Side-chain swaps in a minibinder against the Tir chaperone CesT

The target was the Tir chaperone protein (CesT) from Pseudovibrio.

Target sequence: MPQMTPQALMVKLGLDGEGAPVLNKDGGYSLRVDHTEIRIRVYGKRLKIMAYLSETAQIPQHLMVQMLLENHSAKNNYTFIPVSLGPPAVVSCIALQGLDLAELRAFIAEFKEVVGTWKAKFTAASDHRETCETQELS

Starting binder sequence: MKFFKFFDLAENEDPATREAAAMYLIFIIKAFREASKTPEVQKLAKDFLKELLEFIKNGKSIKELRKLAERYFKRFKDAMSDEDFEEVLEMI

None of these binders was made or assayed; their structures and binding effects alike are predictions.

1. Met23Lys/Phe27Met was strongly disfavored by the calculation relative to the starting design, which remained the reference (the best design so far). Binder Met23 had lain against target Met64, Met67 and Pro82, and Phe27, a turn along helix 2, against target Thr79, Ile81 and Val91. The mutant could not be placed reliably on the target. Burying a charge and removing an aromatic ring were both plausible causes on this largely nonpolar surface.

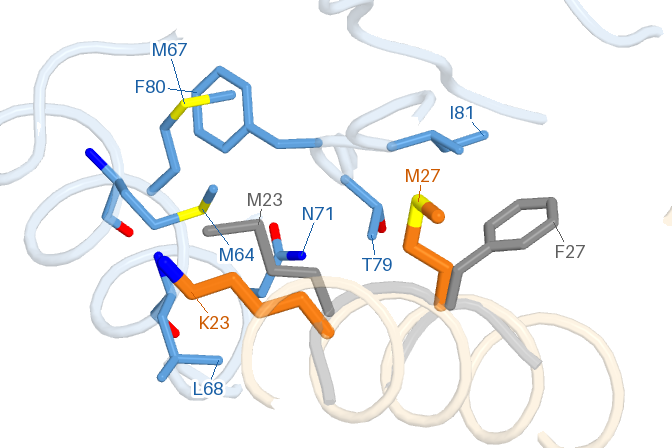
Met23Lys/Phe27Met overlaid on the reference pose, with old side chains in gray, new ones in orange and target residues, including Met64, Met67 and Ile81, in blue. Here and below, any dashes link polar atoms that lie close in one sampled model; some don't hold up in repeat predictions, and the text doesn't count them.

2. Leu9Lys left predicted affinity essentially unchanged and was not kept. The leucine, in binder helix 1, had only grazed target Leu85, and the lysine brushed target Ser84 and Leu85. The position appeared peripheral enough to accept either chemistry.

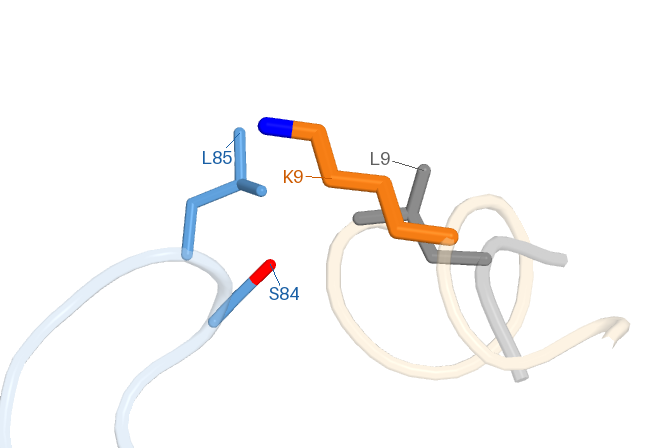
Leu9Lys beside target Ser84 and Leu85.

3. With Glu87Ala/Glu90Tyr, predicted affinity fell steeply. In binder helix 5, Glu87 had touched target Gly44 and Lys45 and hydrogen-bonded to the latter's backbone, while Glu90 had rested on target Tyr43. No dependable binding mode emerged. Removing two acids near the target's basic Lys45 and Arg46 may have spoiled the charge match, although neither swap was tested alone.

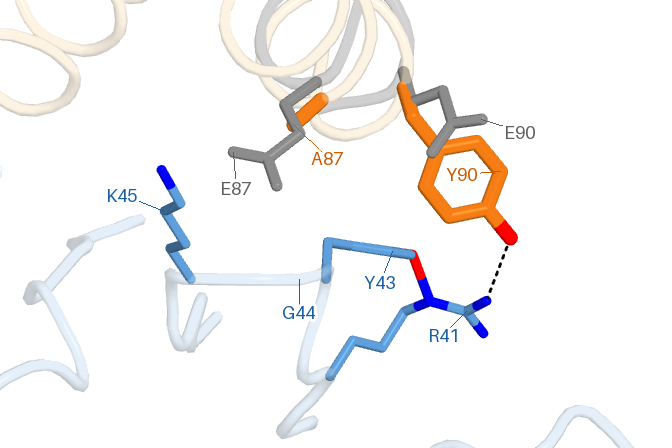
Glu87Ala/Glu90Tyr with target Arg41, Tyr43, Gly44 and Lys45.

4. Phe27Arg/Asp84Lys had a large negative predicted effect, and the binder's placement became uncertain. The first swap put a charge where the ring had met target Thr79, Ile81 and Val91. The second reversed the charge of a helix 5 residue that had formed a salt bridge with target Lys45. Either mismatch might have been enough.

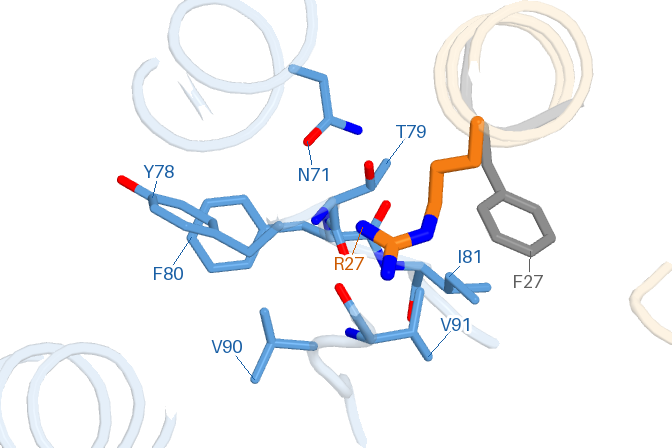
Phe27Arg overlaid on the reference pose near target Thr79, Ile81 and Val91.

5. Phe6Leu was predicted to diminish binding. Both side chains made only glancing contact from binder helix 1 to target Pro82, and binder Tyr24 even gained packing against target Ile81. The contacts did not explain the loss.

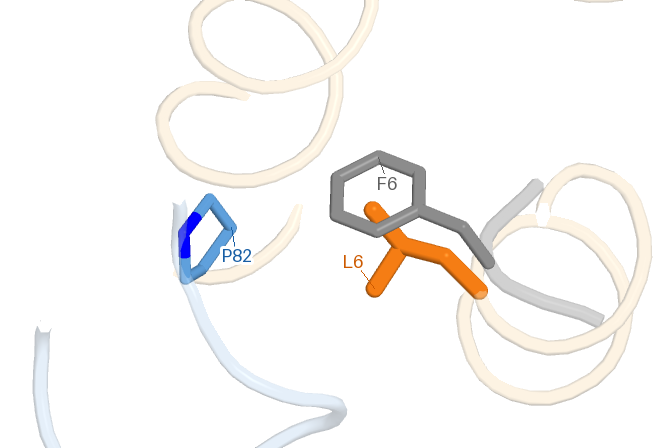
Phe6Leu next to target Pro82.

6. Ala31Thr raised predicted affinity, and the mutant became the reference. The alanine, in binder helix 2, had made no persistent contact, whereas the threonine formed a backbone hydrogen bond to target Arg46. Since alanine has the same backbone groups, the new side chain probably acted indirectly, by adjusting how the helix sat against the target.

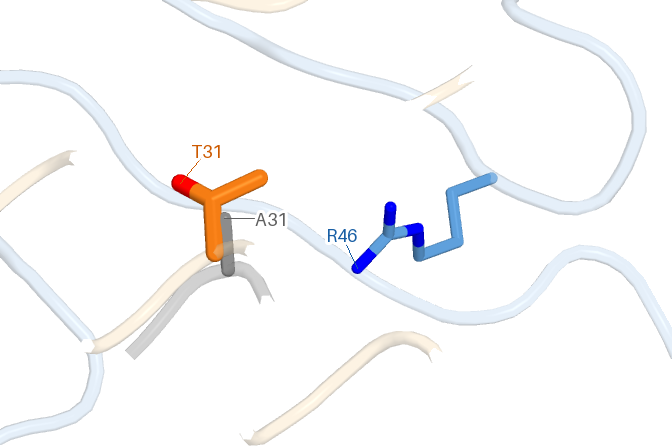
Ala31Thr with target Arg46.

7. Leu9Lys/Glu19Met/Ile26Tyr was predicted to boost binding, and all three swaps entered the reference. In binder helix 2, Met19 gave up the glutamate's hydrogen bond to target Gln61 but kept contact with target Met64 and Leu68 and added Val65. Where Ile26 had met only target Asn71, Tyr26 also covered Leu68 and His72 and hydrogen-bonded to the histidine. Binder position 9 traded packing on target Ser84 for a light touch on Leu85. Elsewhere, hydrogen bonds from binder Lys30 to target Thr79 and from binder Glu87 to the target Arg46 backbone disappeared. As Leu9Lys alone had been neutral, broader coverage of the target helix by the other two swaps was the likelier source of the gain.

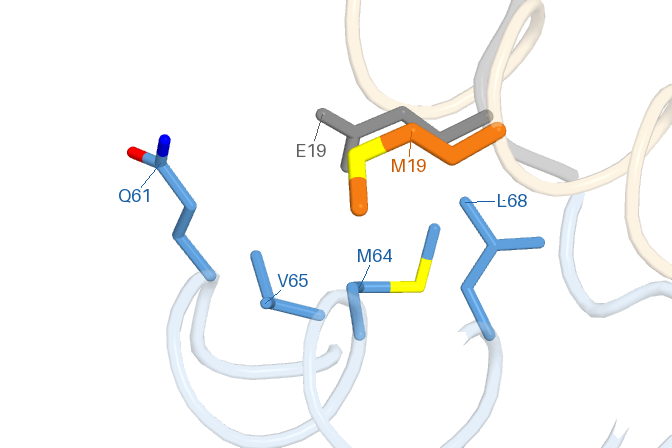
Glu19Met among target Gln61, Met64, Val65 and Leu68.

8. Tyr26Asn caused a sharp fall in predicted affinity and left no trustworthy model of the complex. Asparagine can form hydrogen bonds, but it was probably too small and polar to replace a ring spread over target Leu68, Asn71 and His72. Isoleucine had served here earlier, which suggested a need for nonpolar bulk.

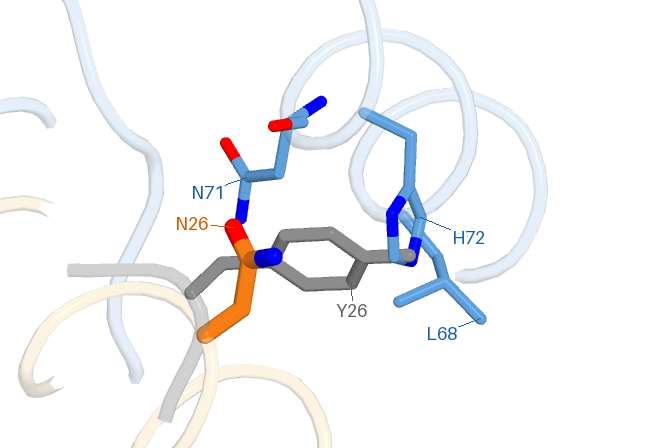
Tyr26Asn facing target Leu68, Asn71 and His72.

9. Ala20Val was disfavored by the calculation. The valine, in binder helix 2, kept the alanine's contact with target Pro82 and added target Met64, but binder Thr31 lost its backbone hydrogen bond to target Arg46. A side chain branched so near the backbone may have nudged the helix out of position, offsetting the extra packing.

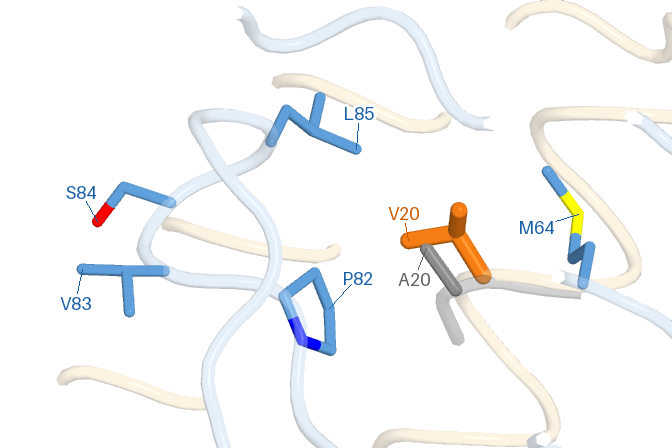
Ala20Val near target Met64, Pro82 and Leu85.

10. For Met23Lys/Lys30Arg/Thr31Gln, the predicted effect was strongly negative, with no well-defined complex. In the reference, binder Met23 had packed against target Met64 and Met67, while binder Lys30 and Thr31 had hydrogen-bonded to target Asn71 and Arg46, respectively. The swaps could not be separated, but this second collapse involving Met23Lys suggested that the methionine patch tolerated charge poorly.

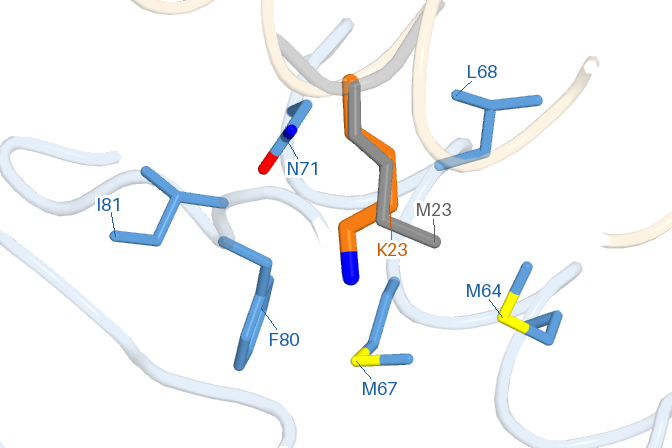
Met23Lys overlaid on the reference pose near target Met64, Met67 and Asn71.

11. Tyr26Leu/Leu53Val/Glu87Leu made little difference to predicted affinity, and the reference stood. Binder Leu26 still lay against target Asn71 and His72, while Val53 in helix 3 scarcely reached the histidine that Leu53 had contacted. Binder Leu87 packed against target Tyr43 and Gly44, without the glutamate's bond to the target Lys45 backbone or its salt bridge to Arg46. Binder Thr31 and Asp84 also lost their polar links, but Lys30 exchanged its hydrogen bond to target Asn71 for bonds to Asn76, Tyr78 and Thr79. Gains and losses may have cancelled; neither Tyr26 nor Glu87 was indispensable in this combination.

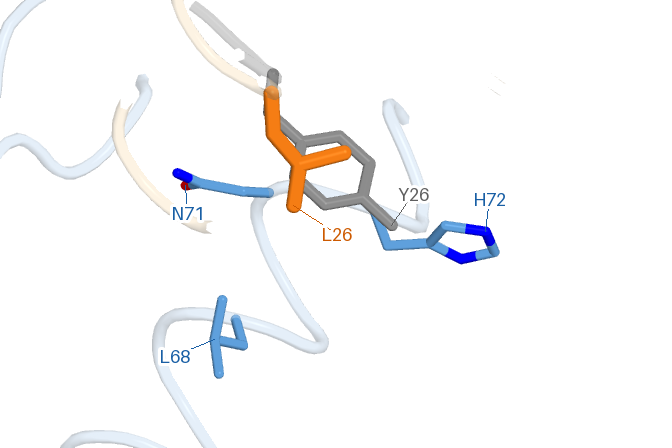
Tyr26Leu with target Leu68, Asn71 and His72.

12. Phe27Val/Ala35Arg was predicted to diminish binding severely, and no reliable pose was found. Valine was probably too short to cover target Lys48, Thr79, Ile81 and Val91 as the ring had. Farther along binder helix 2, Ala35 had skimmed target Arg46, so an arginine there may have added charge repulsion.

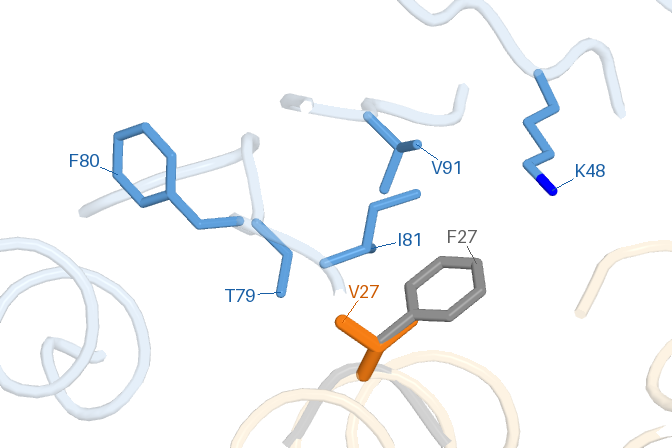
Phe27Val overlaid on the reference pose near target Lys48, Thr79, Ile81 and Val91.

13. Ala16Gly was neutral in the calculation and was not retained. Either residue at this site in binder helix 2 only just reached target Met64, so the methyl group seemed to contribute little.

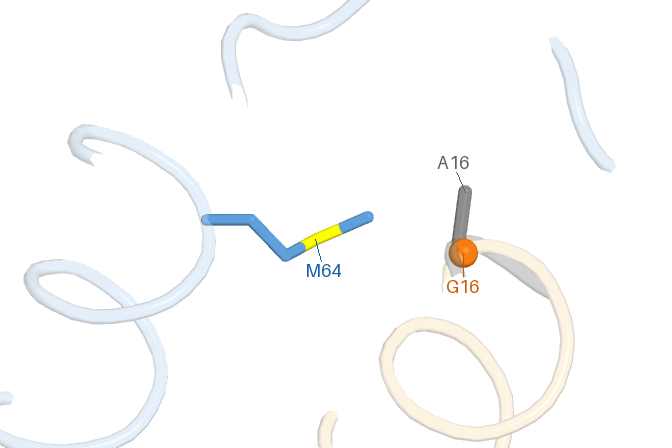
Ala16Gly beside target Met64.

14. With Ala20Gly/Phe27Tyr/Thr31Asp, predicted affinity fell. Binder Tyr27 kept the packing on target Thr79, Ile81 and Val91 and hydrogen-bonded to target Lys48, which binder Met91 now also packed against. Binder Asp31 retained the backbone bond to target Arg46 and added a salt bridge. Gly20, however, lost most of the alanine's contact with target Pro82. That loss, glycine's weak helix preference or the cost of stripping water from the new polar groups could have outweighed the added bonds.

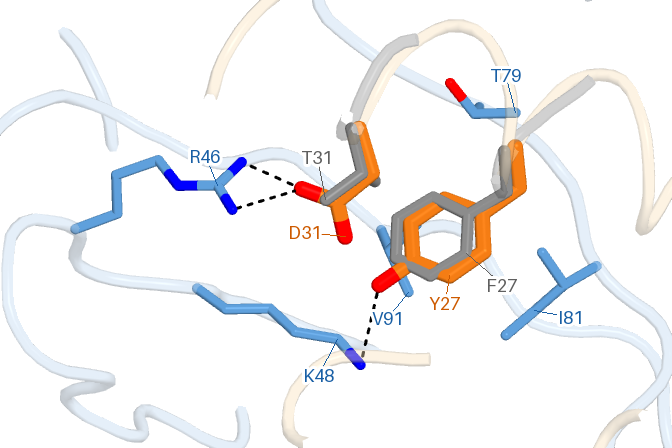
Phe27Tyr/Thr31Asp with target Arg46, Lys48, Thr79, Ile81 and Val91.

15. Ala20Lys/Leu49Lys was favored by the calculation and became the reference. Binder Lys20 kept contact with target Pro82, extended to Ile59 and hydrogen-bonded to the backbone of target Ala57. In helix 3, where Leu49 had made no lasting contact, Lys49 lay against target His72 and bonded to its backbone. Binder Met23 lost contact with target Met64, and Lys30 moved its bond from the backbone of target Asn71 to that of Asn76. Each new lysine appeared to use its hydrocarbon stem for packing and its amino tip to reach a carbonyl, though their separate contributions were unknown.

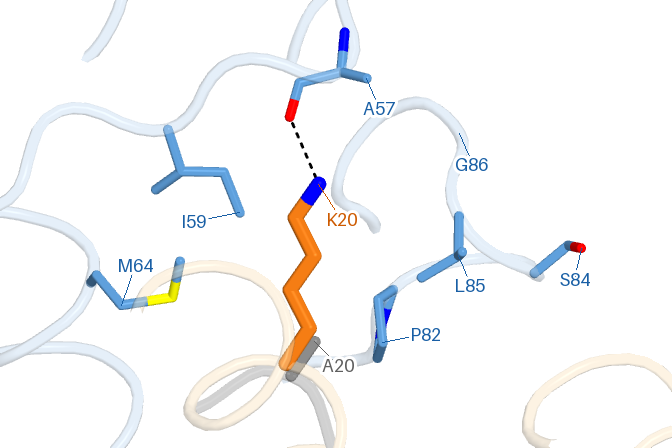
Ala20Lys among target Ala57, Ile59, Met64 and Pro82.

16. Ala10Ile had no appreciable predicted effect, so the reference was unchanged. From a binder loop, the isoleucine packed against target Leu85, which the alanine had only brushed. Extra contact at this apparent edge of the interface seemed to be worth little.

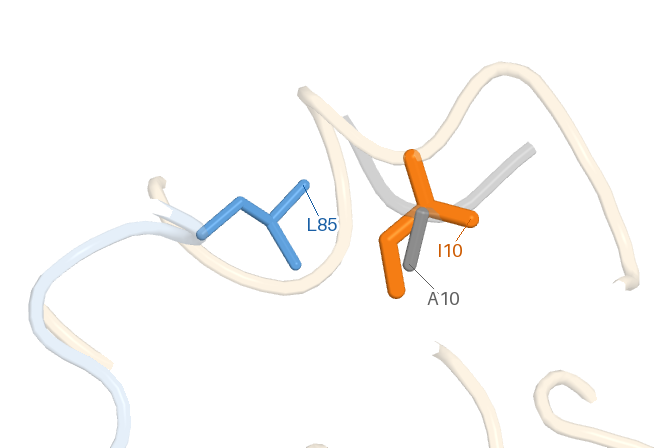
Ala10Ile next to target Leu85.

17. After Lys20Met/Glu34Asp, predicted affinity stayed level, and neither swap was kept. Binder Met20 gave up target Ala57 and Ile59 and lay against Met64, Pro82 and Leu85, while binder Met23 regained target Met64. Either acid at binder position 34 made only faint contact with target Arg46. Nonpolar packing may have replaced the lost hydrogen bond, suggesting that a long, flexible chain mattered more than charge at position 20.

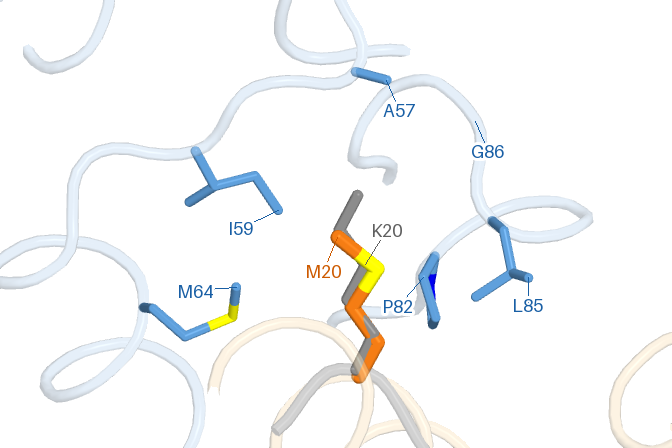
Lys20Met with target Ala57, Ile59, Met64, Pro82 and Leu85.

18. Ala22Gly/Phe55Lys/Arg71Lys was neither favored nor disfavored by the calculation and was not carried forward. Binder position 22 grazed target Leu68 before and after, and binder positions 55 and 71, in helices 3 and 4, had no stable target contact in either design. Their marginal part in the interface probably explained the tolerance.

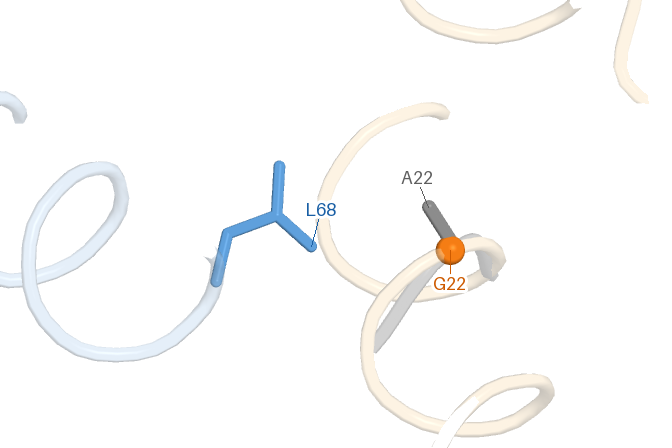
Ala22Gly beside target Leu68.

19. Tyr26Ala/Glu87Arg lowered predicted affinity drastically, leaving no credible binding mode. Alanine removed the binder ring that had covered target Leu68, Asn71 and His72, recalling the loss of bulk in Tyr26Asn. Arginine put a positive charge where the glutamate had paired with target Arg46 and bonded to the Lys45 backbone. Both swaps could have contributed.

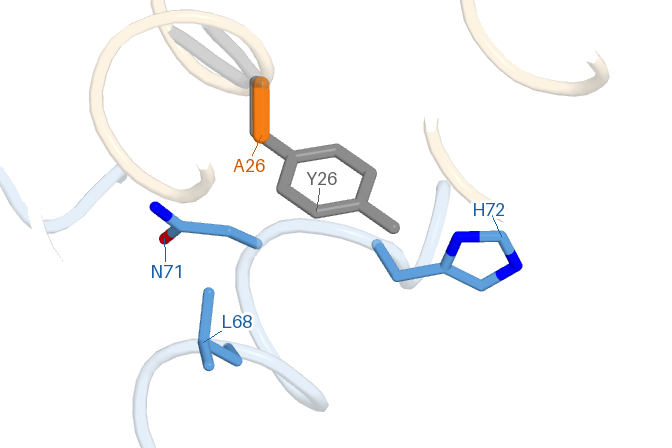
Tyr26Ala overlaid on the reference pose near target Leu68, Asn71 and His72.

The best design overall was mutant 15, which carried Leu9Lys/Glu19Met/Ala20Lys/Ile26Tyr/Ala31Thr/Leu49Lys. The calculation favored it far above the starting design and modelled its interface with confidence.

Final binder sequence: MKFFKFFDKAENEDPATRMKAAMYLYFIIKTFREASKTPEVQKLAKDFKKELLEFIKNGKSIKELRKLAERYFKRFKDAMSDEDFEEVLEMI

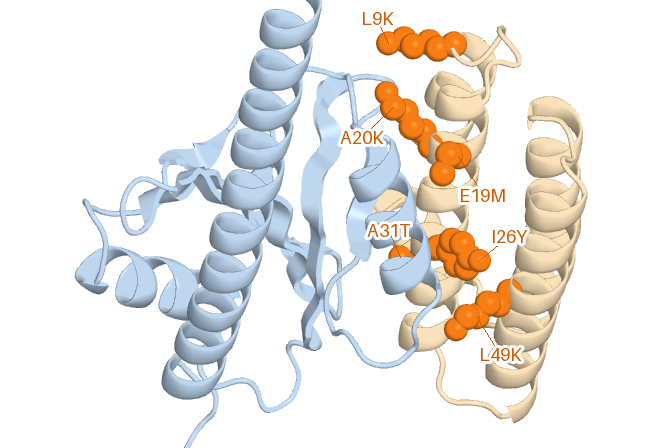
The whole final complex, with the target in pale blue, the binder in pale orange and side chains that differ from the start as orange spheres.

The predictions favored a largely nonpolar center on binder helix 2: methionine at 23 against target Met67 and Phe80 to Pro82, phenylalanine at 27 against target Thr79, Ile81 and Val91, and a bulky residue such as tyrosine or leucine at 26 against target Asn71 and His72. Methionine at 19, introduced together with Tyr26, extended this face over target Met64 and Leu68. Binder position 20 accommodated long, unbranched lysine or methionine, whereas valine was disfavored.

Around that center, the favored design placed binder Thr31 near target Arg46 and used Lys30 and Lys49 to reach the target backbone. On binder helix 5, Asp84 and Glu87 paired with target Lys45 and Arg46, while Glu90 and Met91 rested on target Tyr43; leucine at 87 was tolerated in one combination.

The predictions argued against small residues at binder position 26 and, for unclear reasons, leucine at 6. On the evidence of combined swaps only, they also argued against positive charge at 23 or 27, loss of the ring at 27, removal of both acids at 87 and 90, and basic residues facing target Lys45 and Arg46. Added contacts alone were an unreliable guide, since several mutants gained packing or polar bonds without any rise in predicted affinity.